# Recognition of the UPF0235 protein Mal48_04960 by a nanobody

Target, the UPF0235 protein Mal48_04960 from Planctomycetota: MTLNIQTHENDALLLPIQALPGSRRNGIIGEHDGHLKVAVTQVPEKGKANKAIIKLLSKELQLSKSQLMIVSGETNSRKKLRITGISSEQLLERLKKFLNR

Starting nanobody (VHH): EVQLVESGGGLVQPGGSLRLSCAASGFTFDFYYMSWVRQAPGKGLEWVAVINVDSKYIDYVDSVKGRFTISRDNAKKSLYLQMNSLRAEDTAVYYCARNGGGQDDYYYHNFDVRGQGTLVTVSS

In silico complex, binder last:
């Protein structure tokens, strides 16, 4: 089972996210239905969860925050994240430890 | 090559309406927030409106709320601005802009590509 990563013109990737705000711990916890499951402790108010997701993914994926943008589902648990400056192969390699365990 | 081409500007009387269009090419249009920004004579750029990739998040600068409507057609790779109840203060060159960069309040400040603009003049 794999993530539904989209890319069309080699300018960006689109990664589906399932967010779990208000969780006990921050973390990338796996994949479900083509979406990367991401837990954050912040509540889903005033964009706090979205900022926490970006901070977590910037750290775990070794990307700057400027490379990461939530572009869909800003107020929903199912979101789409635009990622620049990395190939889909590189992204999957960095996610490997979270997806097969 | 990334291109944004605006059209639809012109001279209009106060209270009038205009519809601006922007044709995008050279990038995956539906992966980007898009904005309209404007530059009045002798002033810096002012963000006007923003729309997310699926049109479910839209925001405007307060001075145009209720008068302007941003929209997009992803199939046509096009961005639009319907401007109603125009005022002299709306006179500016209007630019279609792609919102680059990351999360936070970037849609107000971080425009990595913009077109050459279309002039809107609101005058008697």
């Amino acid at each position: 089972m794999t993530l539904n990563i989209q890319t069309h013109e080699n300018d960006a990737l689109l990664l589906p996210i399932q967010a779990l705000p208000g969780s006990r711990r921050n973390g990338i916890i796996g994949e479900h239905d083509g979406h990367l499951k991401v837990a954050v402790t912040q509540v889903p108010e005033k964009g706090k969860a979205n900022k926490a997701i970006i901070k977590l993914l910037s750290k775990e994926l070794q990307l700057s925050k400027s490379q990461l943008m939530i572009v869909s589902g800003e107020t929903n648990s199912r979101k789409k994240l635009r990622i620049t400056g990395i190939s889909s192969e590189q992204l999957l390699e960095r996610l490997k430890k979270f997806l097969n365990r | 090559e990334v291109q944004l081409v605006e059209s639809g500007g012109g001279l209009v009387q106060p209270g009038g309406s205009l519809r601006l269009s922007c044709a995008a090419s050279g990038f995956t249009f539906d992966f980007y927030y898009m904005s309209w920004v404007r530059q009045a004579p002798g002033k810096g750029l002012e963000w006007v409106a923003v729309i997310n990739v699926d049109s479910k998040y839209i925001d405007y600068v307060d001075s145009v709320k209720g008068r302007f409507t941003i929209s997009r057609d992803n199939a046509k790779k096009s961005l639009y601005l319907q401007m109603n109840s125009l005022r002299a203060e709306d006179t500016a060159v209007y630019y279609c802009a792609r919102n680059g960069g990351g999360q936070d309040d970037y849609y107000y400040h971080n425009f990595d590509v913009r077109g050459q603009g279309t002039l809107v003049t609101v005058s008697s």

The site consisted mainly of strands and an adjoining loop. In the starting model, the binder's CDR1 lay over the target's Gln6 to Leu14 segment and Arg82, while CDR2 met target Val71, Ser72 and Glu74. Binder Tyr33 and Tyr107 both reached target Met69. Residues are numbered sequentially along each chain, not by an antibody convention.

All structures here were computer models, and all effects on binding were predicted from them rather than measured. Each round was compared with the best design so far, called the reference.

## Round 1: Val53Ile/Lys56Asp

The CDR2 mutations Val53Ile/Lys56Asp were predicted to stabilize the complex, and both entered the reference. Ile53 kept the main-chain hydrogen bond to target Val71 and, being larger, also reached target Leu14. Binder Asp54 gained a salt bridge to target Lys80. Lys56 had made no steady contact, whereas Asp56 sat near the like charge of target Glu74, and links to target Glu9 disappeared. Better nonpolar packing may have outweighed these costs, although neither mutation was tested alone.

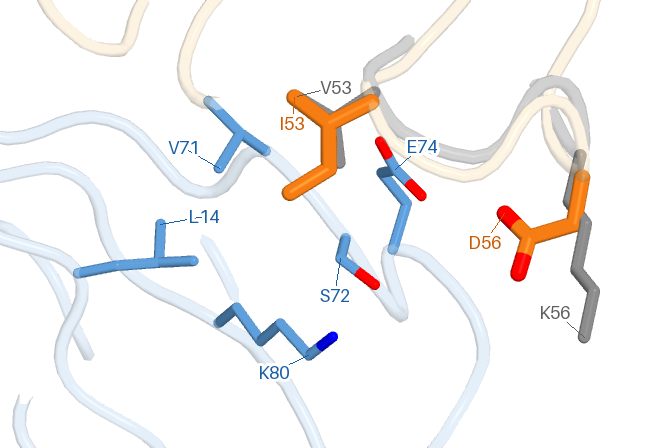
Val53Ile/Lys56Asp, with old side chains in gray, new ones in orange, and target Leu14, Val71, Ser72, Glu74 and Lys80 in blue. Here and below, any dashes link polar atoms that lie close in one sampled model; the text goes by what most predictions agree on, which may be fewer bonds.

## Round 2: Phe31Asp

Phe31Asp, in CDR1, was computed to be strongly unfavorable. The phenyl ring had rested against target Gln6, Thr7, His8, Ala12, Leu13 and Leu14. The variant could not be placed reliably, so its contacts are unknown, but a short, charged side chain that prefers water would probably suit this partly nonpolar patch poorly.

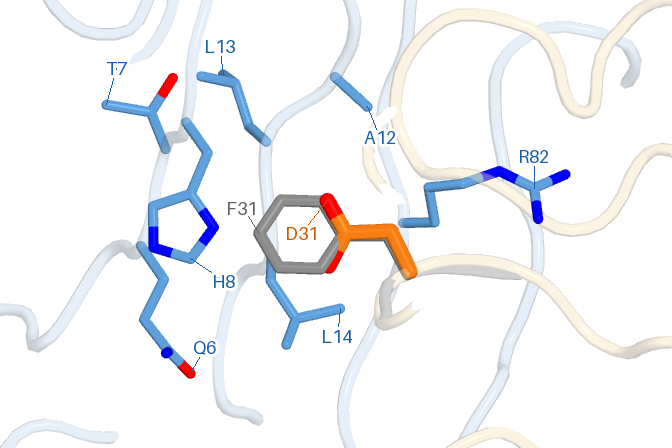
Phe31Asp laid onto the earlier design's pose, with target Gln6, Thr7, His8, Ala12, Leu13, Leu14 and Arg82.

## Round 3: Phe31Leu/Asn52Met

The predicted effect of Phe31Leu/Asn52Met was negative. Of the ring's packing partners, Leu31 retained only target His8 and Leu14. In CDR2, Met52 spread along target Ile70, Val71 and Ser72 but gave up asparagine's hydrogen bond to target Glu74. Binder Thr28 and Tyr33 also lost hydrogen bonds. Either mutation could have been responsible.

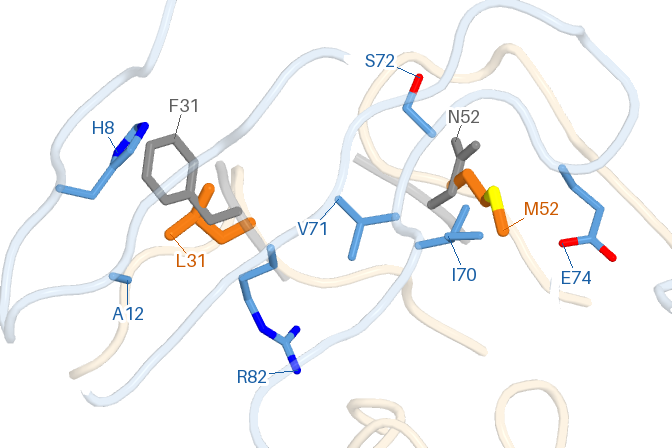
Phe31Leu/Asn52Met with target His8, Ala12, Ile70, Val71, Ser72, Glu74 and Arg82.

## Round 4: Phe31Gly/Ile53Val

Phe31Gly/Ile53Val was expected to hurt. Gly31 preserved the backbone hydrogen bond to target Arg82 but none of the ring's packing, and Val53 withdrew from target Leu14 and Ser72. Binder Asp54 lost its salt bridge as well. Shrinking both side chains probably left the target's strands less well covered.

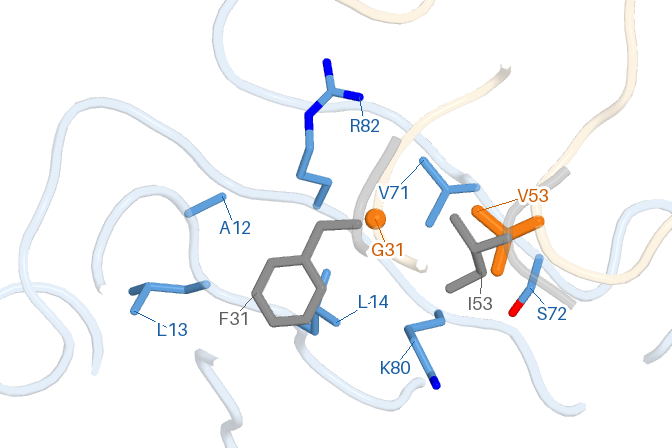
Phe31Gly/Ile53Val with target Ala12, Leu13, Leu14, Val71, Ser72, Lys80 and Arg82.

## Round 5: Tyr33Ile

Tyr33Ile, in CDR1, was predicted to be helpful and was carried forward. Isoleucine kept tyrosine's contacts with target Met69 and Val71 while releasing target Glu74. CDR3 lost backbone hydrogen bonds to target Arg82, but its Tyr107 took up a hydrogen bond to Glu74 and its Asp104 paired with target Lys51. A compact aliphatic group may suit the methionine and valine better, though the altered CDR3 contacts could also have contributed.

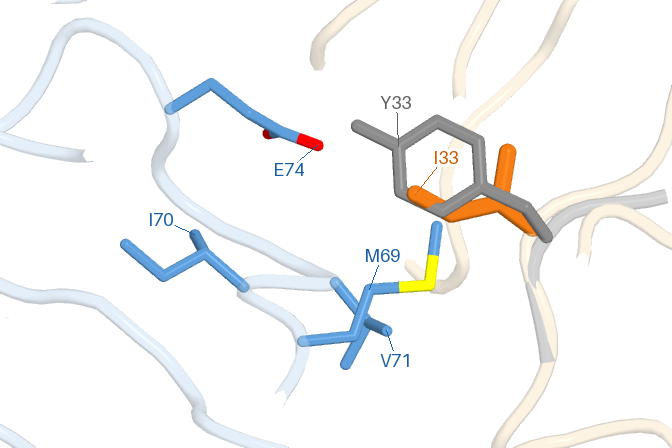
Tyr33Ile with target Met69, Ile70, Val71 and Glu74.

## Round 6: Phe31Met/Ile53Arg

Together, Phe31Met/Ile53Arg were predicted to destabilize the complex. Met31 covered much of the ring's patch but missed target Gln6 and Thr7. Arg53 held the main-chain bond to target Val71, yet left Leu14 and Ser72 and brought a positive charge close to target Lys80. Reduced packing and repulsion are both plausible causes.

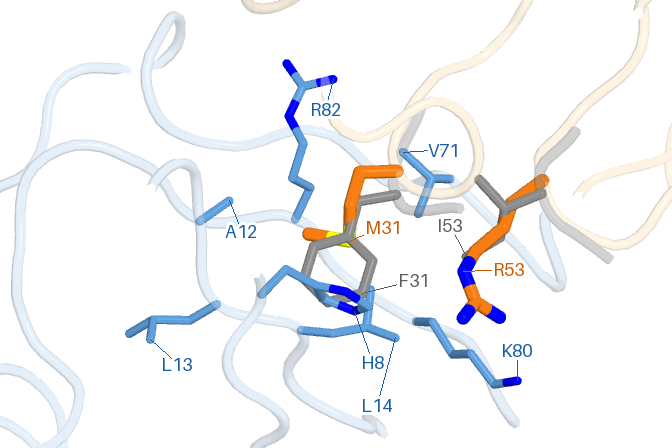
Phe31Met/Ile53Arg with target His8, Ala12, Leu13, Leu14, Val71, Lys80 and Arg82.

## Round 7: Tyr57His/Gly100Tyr

Tyr57His/Gly100Tyr was computed to be about neutral, so the reference stood. In CDR2, histidine leaned on target Glu74 as tyrosine had. In CDR3, position 100 only grazed target Met69 and Arg82 with either residue, so the added ring apparently found little to engage.

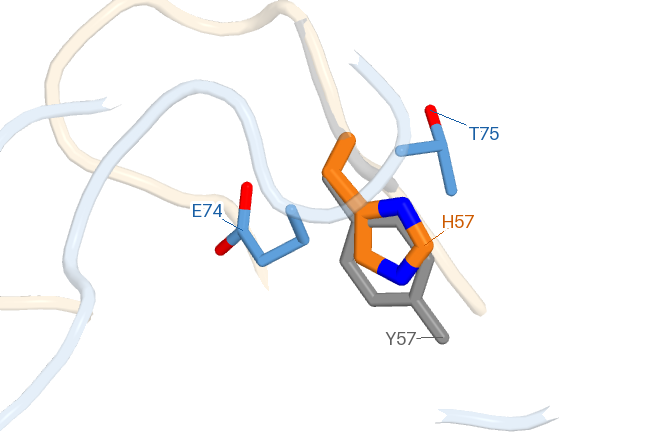
Tyr57His with target Glu74 and Thr75.

## Round 8: Ile33Leu/Asn52Arg

Ile33Leu/Asn52Arg was predicted to be very harmful. Leu33 still touched target Met69 and Val71, and Arg52 formed a salt bridge with target Glu74 and a hydrogen bond to the Ile70 backbone. Meanwhile, binder Tyr57 left Glu74 and binder Asp104 parted from target Lys51. These mixed changes do not explain so large a penalty.

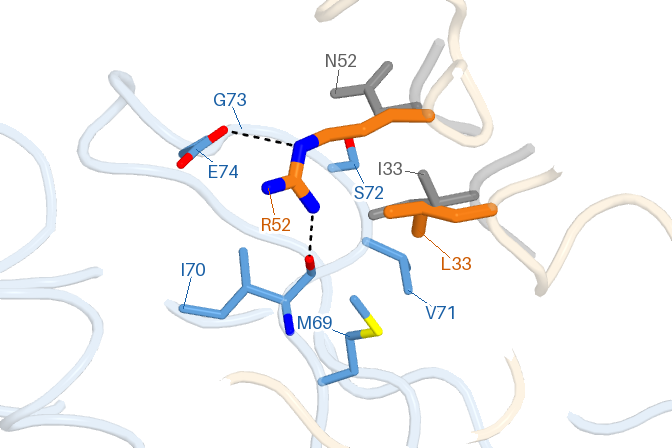
Ile33Leu/Asn52Arg with target Met69, Ile70, Val71, Ser72, Gly73 and Glu74.

## Round 9: Asn52Tyr

Asn52Tyr was expected to make little difference and was not kept. Tyrosine preserved the hydrogen bond to target Glu74 and added contact with Val71. Binder Asp56 gained a hydrogen bond to target Ser72, while binder Asp104 and Tyr107 lost polar contacts. Gains and losses may have cancelled.

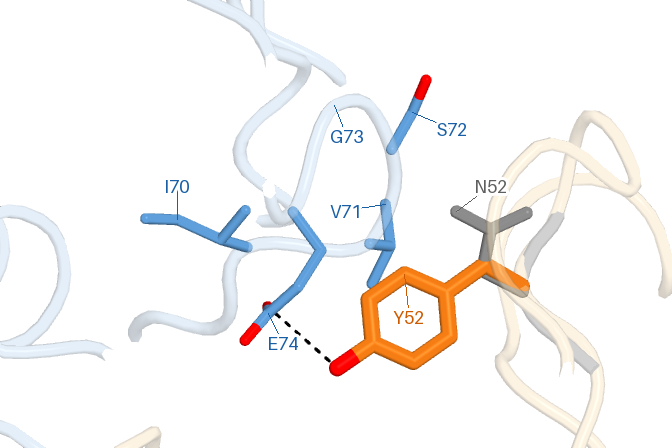
Asn52Tyr with target Ile70, Val71, Ser72, Gly73 and Glu74.

## Round 10: Tyr32Phe/Ile53Leu

For Tyr32Phe/Ile53Leu, the predicted effect was strongly negative. In CDR1, Phe32 lay against target Arg82 just as tyrosine had. Leu53 retained target Leu14 and Val71 and lost only Ser72. The missing hydroxyl or the shifted branch point may have mattered, but the contacts leave the size of the effect unexplained.

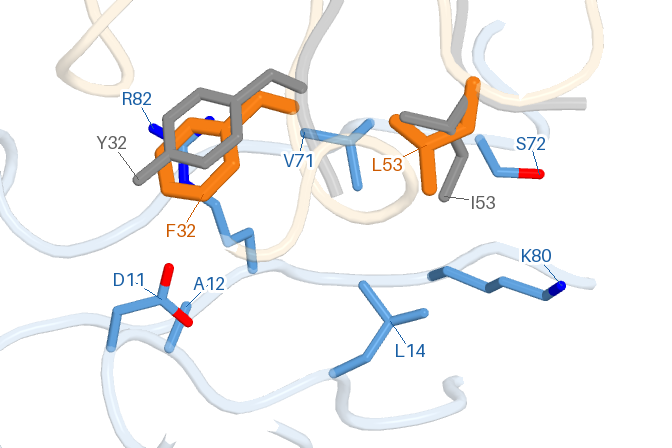
Tyr32Phe/Ile53Leu with target Asp11, Ala12, Leu14, Val71, Ser72, Lys80 and Arg82.

## Round 11: Phe31Gly/Ile53Val

Phe31Gly/Ile53Val, now made in a reference carrying Ile33, was predicted to destabilize the complex greatly. Glycine again forfeited all the ring's packing, and Val53 lost target Leu14, although it kept Ser72 this time. Binder Thr28 also slipped off target His8, and binder Asn52 and Tyr57 no longer lay against target Glu74, suggesting a wider loosening.

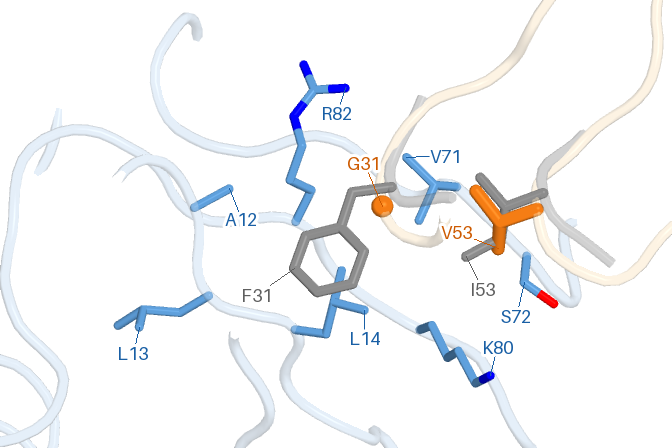
Phe31Gly/Ile53Val with target Ala12, Leu13, Leu14, Val71, Ser72, Lys80 and Arg82.

## Round 12: Gln103Asp

Gln103Asp, in CDR3, was predicted to be harmless but offered no gain. Glutamine had touched target Lys51 and Ile54, whereas aspartate found no lasting partner, and binder Asp104 lost its bridge to Lys51. These contacts therefore seemed to contribute little.

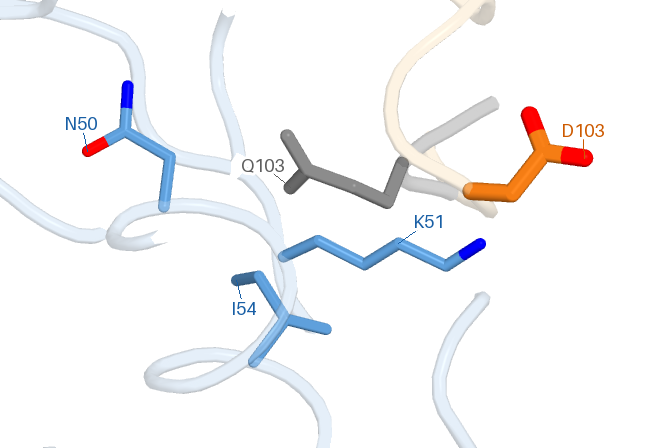
Gln103Asp with target Asn50, Lys51 and Ile54.

## Round 13: Asn52Ile/Tyr106Glu

Asn52Ile/Tyr106Glu was computed to be highly unfavorable. Ile52, whose side chain cannot hydrogen-bond, left target Glu74 and touched only Ser72. In CDR3, Glu106 lost tyrosine's hold on target Met69 and the Ile70 backbone. The salt bridges to target Lys80 and Lys51 also broke, so the penalty may have had several sources.

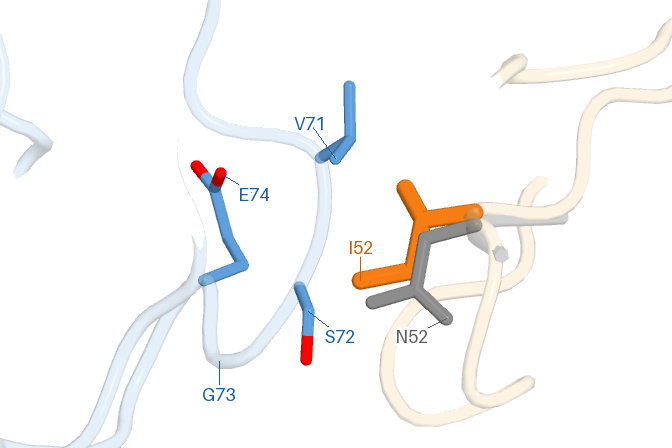
Asn52Ile with target Val71, Ser72, Gly73 and Glu74.

## Round 14: Gly100Trp

The predicted effect of Gly100Trp was negligible, leaving the reference unchanged. Like glycine and tyrosine, tryptophan merely brushed target Met69 and Arg82. CDR2 gained some contacts and CDR3 lost others. Position 100 appeared to tolerate bulk without profiting from it.

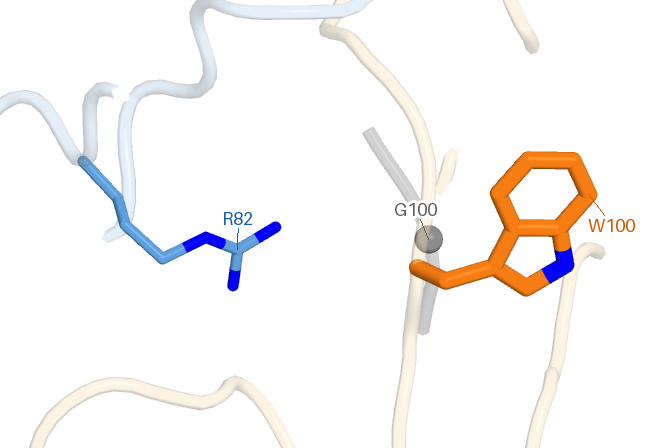
Gly100Trp with target Arg82.

## Round 15: Gln103Leu/Tyr106Gln

Gln103Leu/Tyr106Gln was expected neither to help nor to hurt, and was set aside. Leu103 kept contact with target Lys51 and Ile54 and extended to Lys65. Gln106 stayed against target Met69 without tyrosine's hydrogen bond to the Ile70 backbone, suggesting that this bond was dispensable.

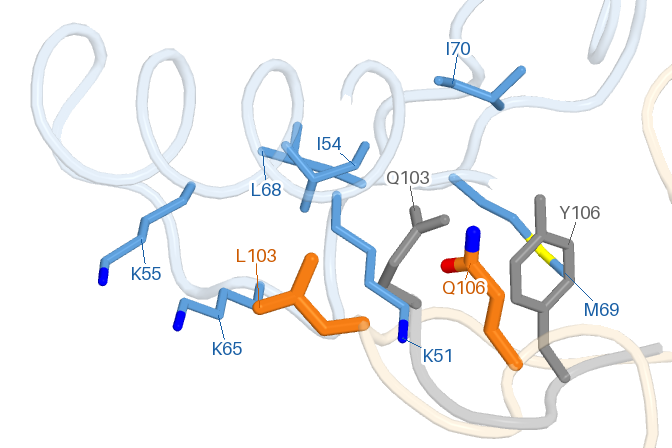
Gln103Leu/Tyr106Gln with target Lys51, Ile54, Lys55, Lys65, Leu68, Met69 and Ile70.

## Round 16: Asn52Gln/Tyr106Asp

Asn52Gln/Tyr106Asp was computed to be favorable and became the reference. Asn52 had engaged only target Glu74. Glutamine, longer by a methylene, hydrogen-bonded to the target backbone at Ile70, Gly73 and Glu74 and lay along Val71 and Ser72. Nearby, binder Asp56 bonded to target Ser72, and binder Tyr57 reached target Thr75.

Asp106 gave up tyrosine's contacts, and binder Asp105 replaced Asp104 as the partner of target Lys51. The amide's fit to the backbone is a plausible source of the gain, but the pairing prevents assigning credit.

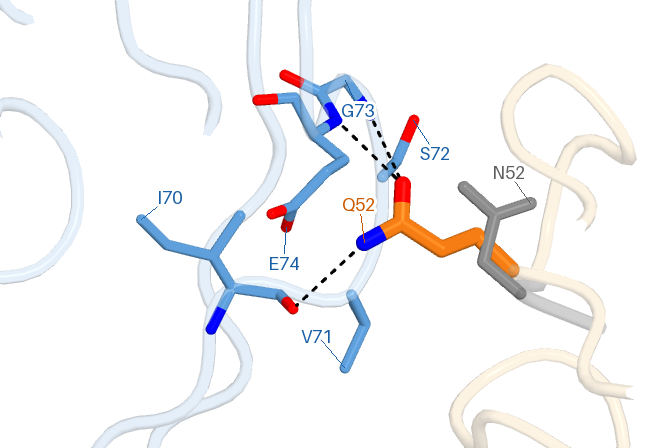
Asn52Gln with target Ile70, Val71, Ser72, Gly73 and Glu74.

## Round 17: Thr28Lys

Thr28Lys, in CDR1, was predicted to leave the complex about as stable as before and was not adopted. Lysine maintained contact with target His8 but lost threonine's side-chain and backbone hydrogen bonds to target Asp11. Such bonds may add little where water can replace them.

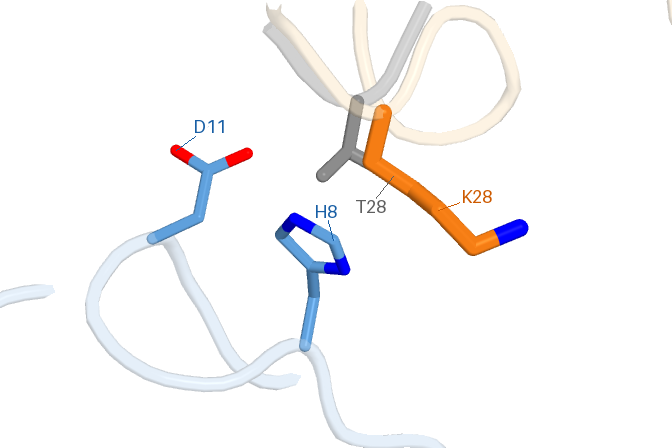
Thr28Lys with target His8 and Asp11.

## Round 18: Tyr32Lys/Asp56Leu

Tyr32Lys/Asp56Leu was predicted to be harmful. Lys32 lost tyrosine's hydrogen bond to target Asp11 and set a positive charge beside target Arg82. Leu56 could not reproduce aspartate's bonds to target Ser72 and the Gly73 backbone. Binder Thr28, Phe31 and Asp54 also lost polar contacts, so both repulsion and a disrupted bonding network may have contributed.

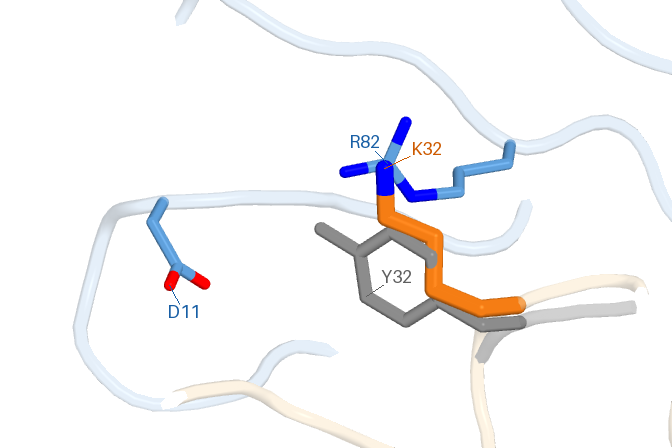
Tyr32Lys with target Asp11 and Arg82.

## Round 19: Asp54Thr

Asp54Thr, in CDR2, was expected to hurt. Threonine retained the hydrogen bond to target Ser72 but, being neutral, could not form the salt bridge to target Lys80. With no other contact changed, the lost charge pair was the likeliest cause.

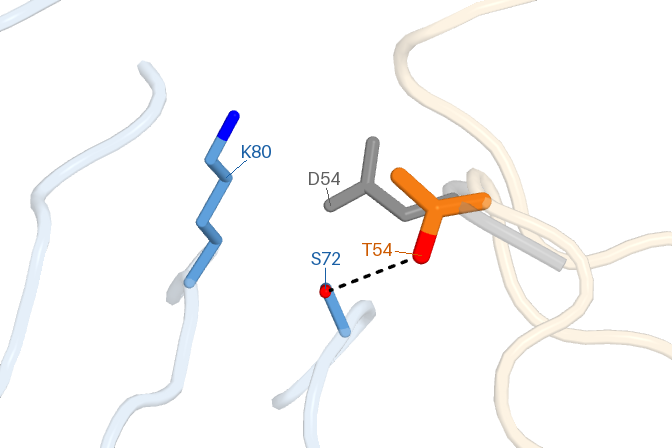
Asp54Thr with target Ser72 and Lys80.

## The final design and the target's preferences

The best design came from round 16 and carried Tyr33Ile/Asn52Gln/Val53Ile/Lys56Asp/Tyr106Asp. Its complex was predicted to be far more favorable than the starting one, and its interface was modelled with confidence.

Final nanobody: EVQLVESGGGLVQPGGSLRLSCAASGFTFDFYIMSWVRQAPGKGLEWVAVIQIDSDYIDYVDSVKGRFTISRDNAKKSLYLQMNSLRAEDTAVYYCARNGGGQDDDYYHNFDVRGQGTLVTVSS

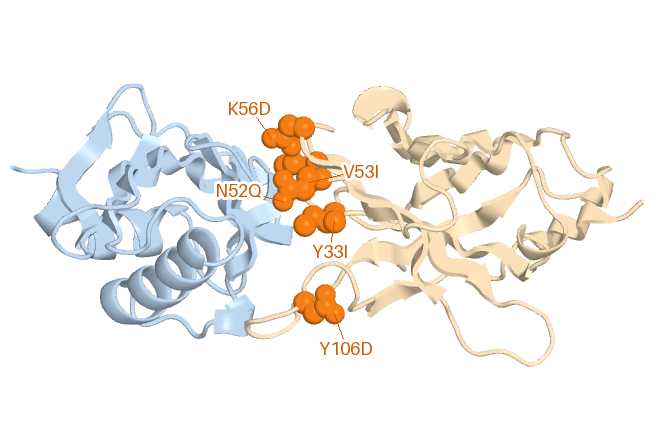
The whole final complex, with the target in pale blue, the binder in pale orange, and side chains that differ from the start as orange spheres.

The predictions favor an interface carried by CDR1 and CDR2. Its nonpolar part has an aromatic ring at binder position 31 covering the target's Gln6 to Leu14 patch, a compact aliphatic side chain at 33 against target Met69 and Val71, and isoleucine at 53 spanning target Leu14, Val71 and Ser72. Its polar part has an acid at 54 for target Lys80, glutamine at 52 for the target backbone, tyrosine at 32 by target Asp11 and Arg82, and a hydrogen-bond acceptor at 56. The preferences at 32, 52, 53 and 56 rest on paired mutations and are less certain.

Binder positions 28, 57, 100, 103 and 106 appeared more permissive. Elsewhere, the predictions favor avoiding small or charged replacements for Phe31, loss of the charge at 54, purely nonpolar side chains at 52, and positive charges facing target Lys80 or Arg82.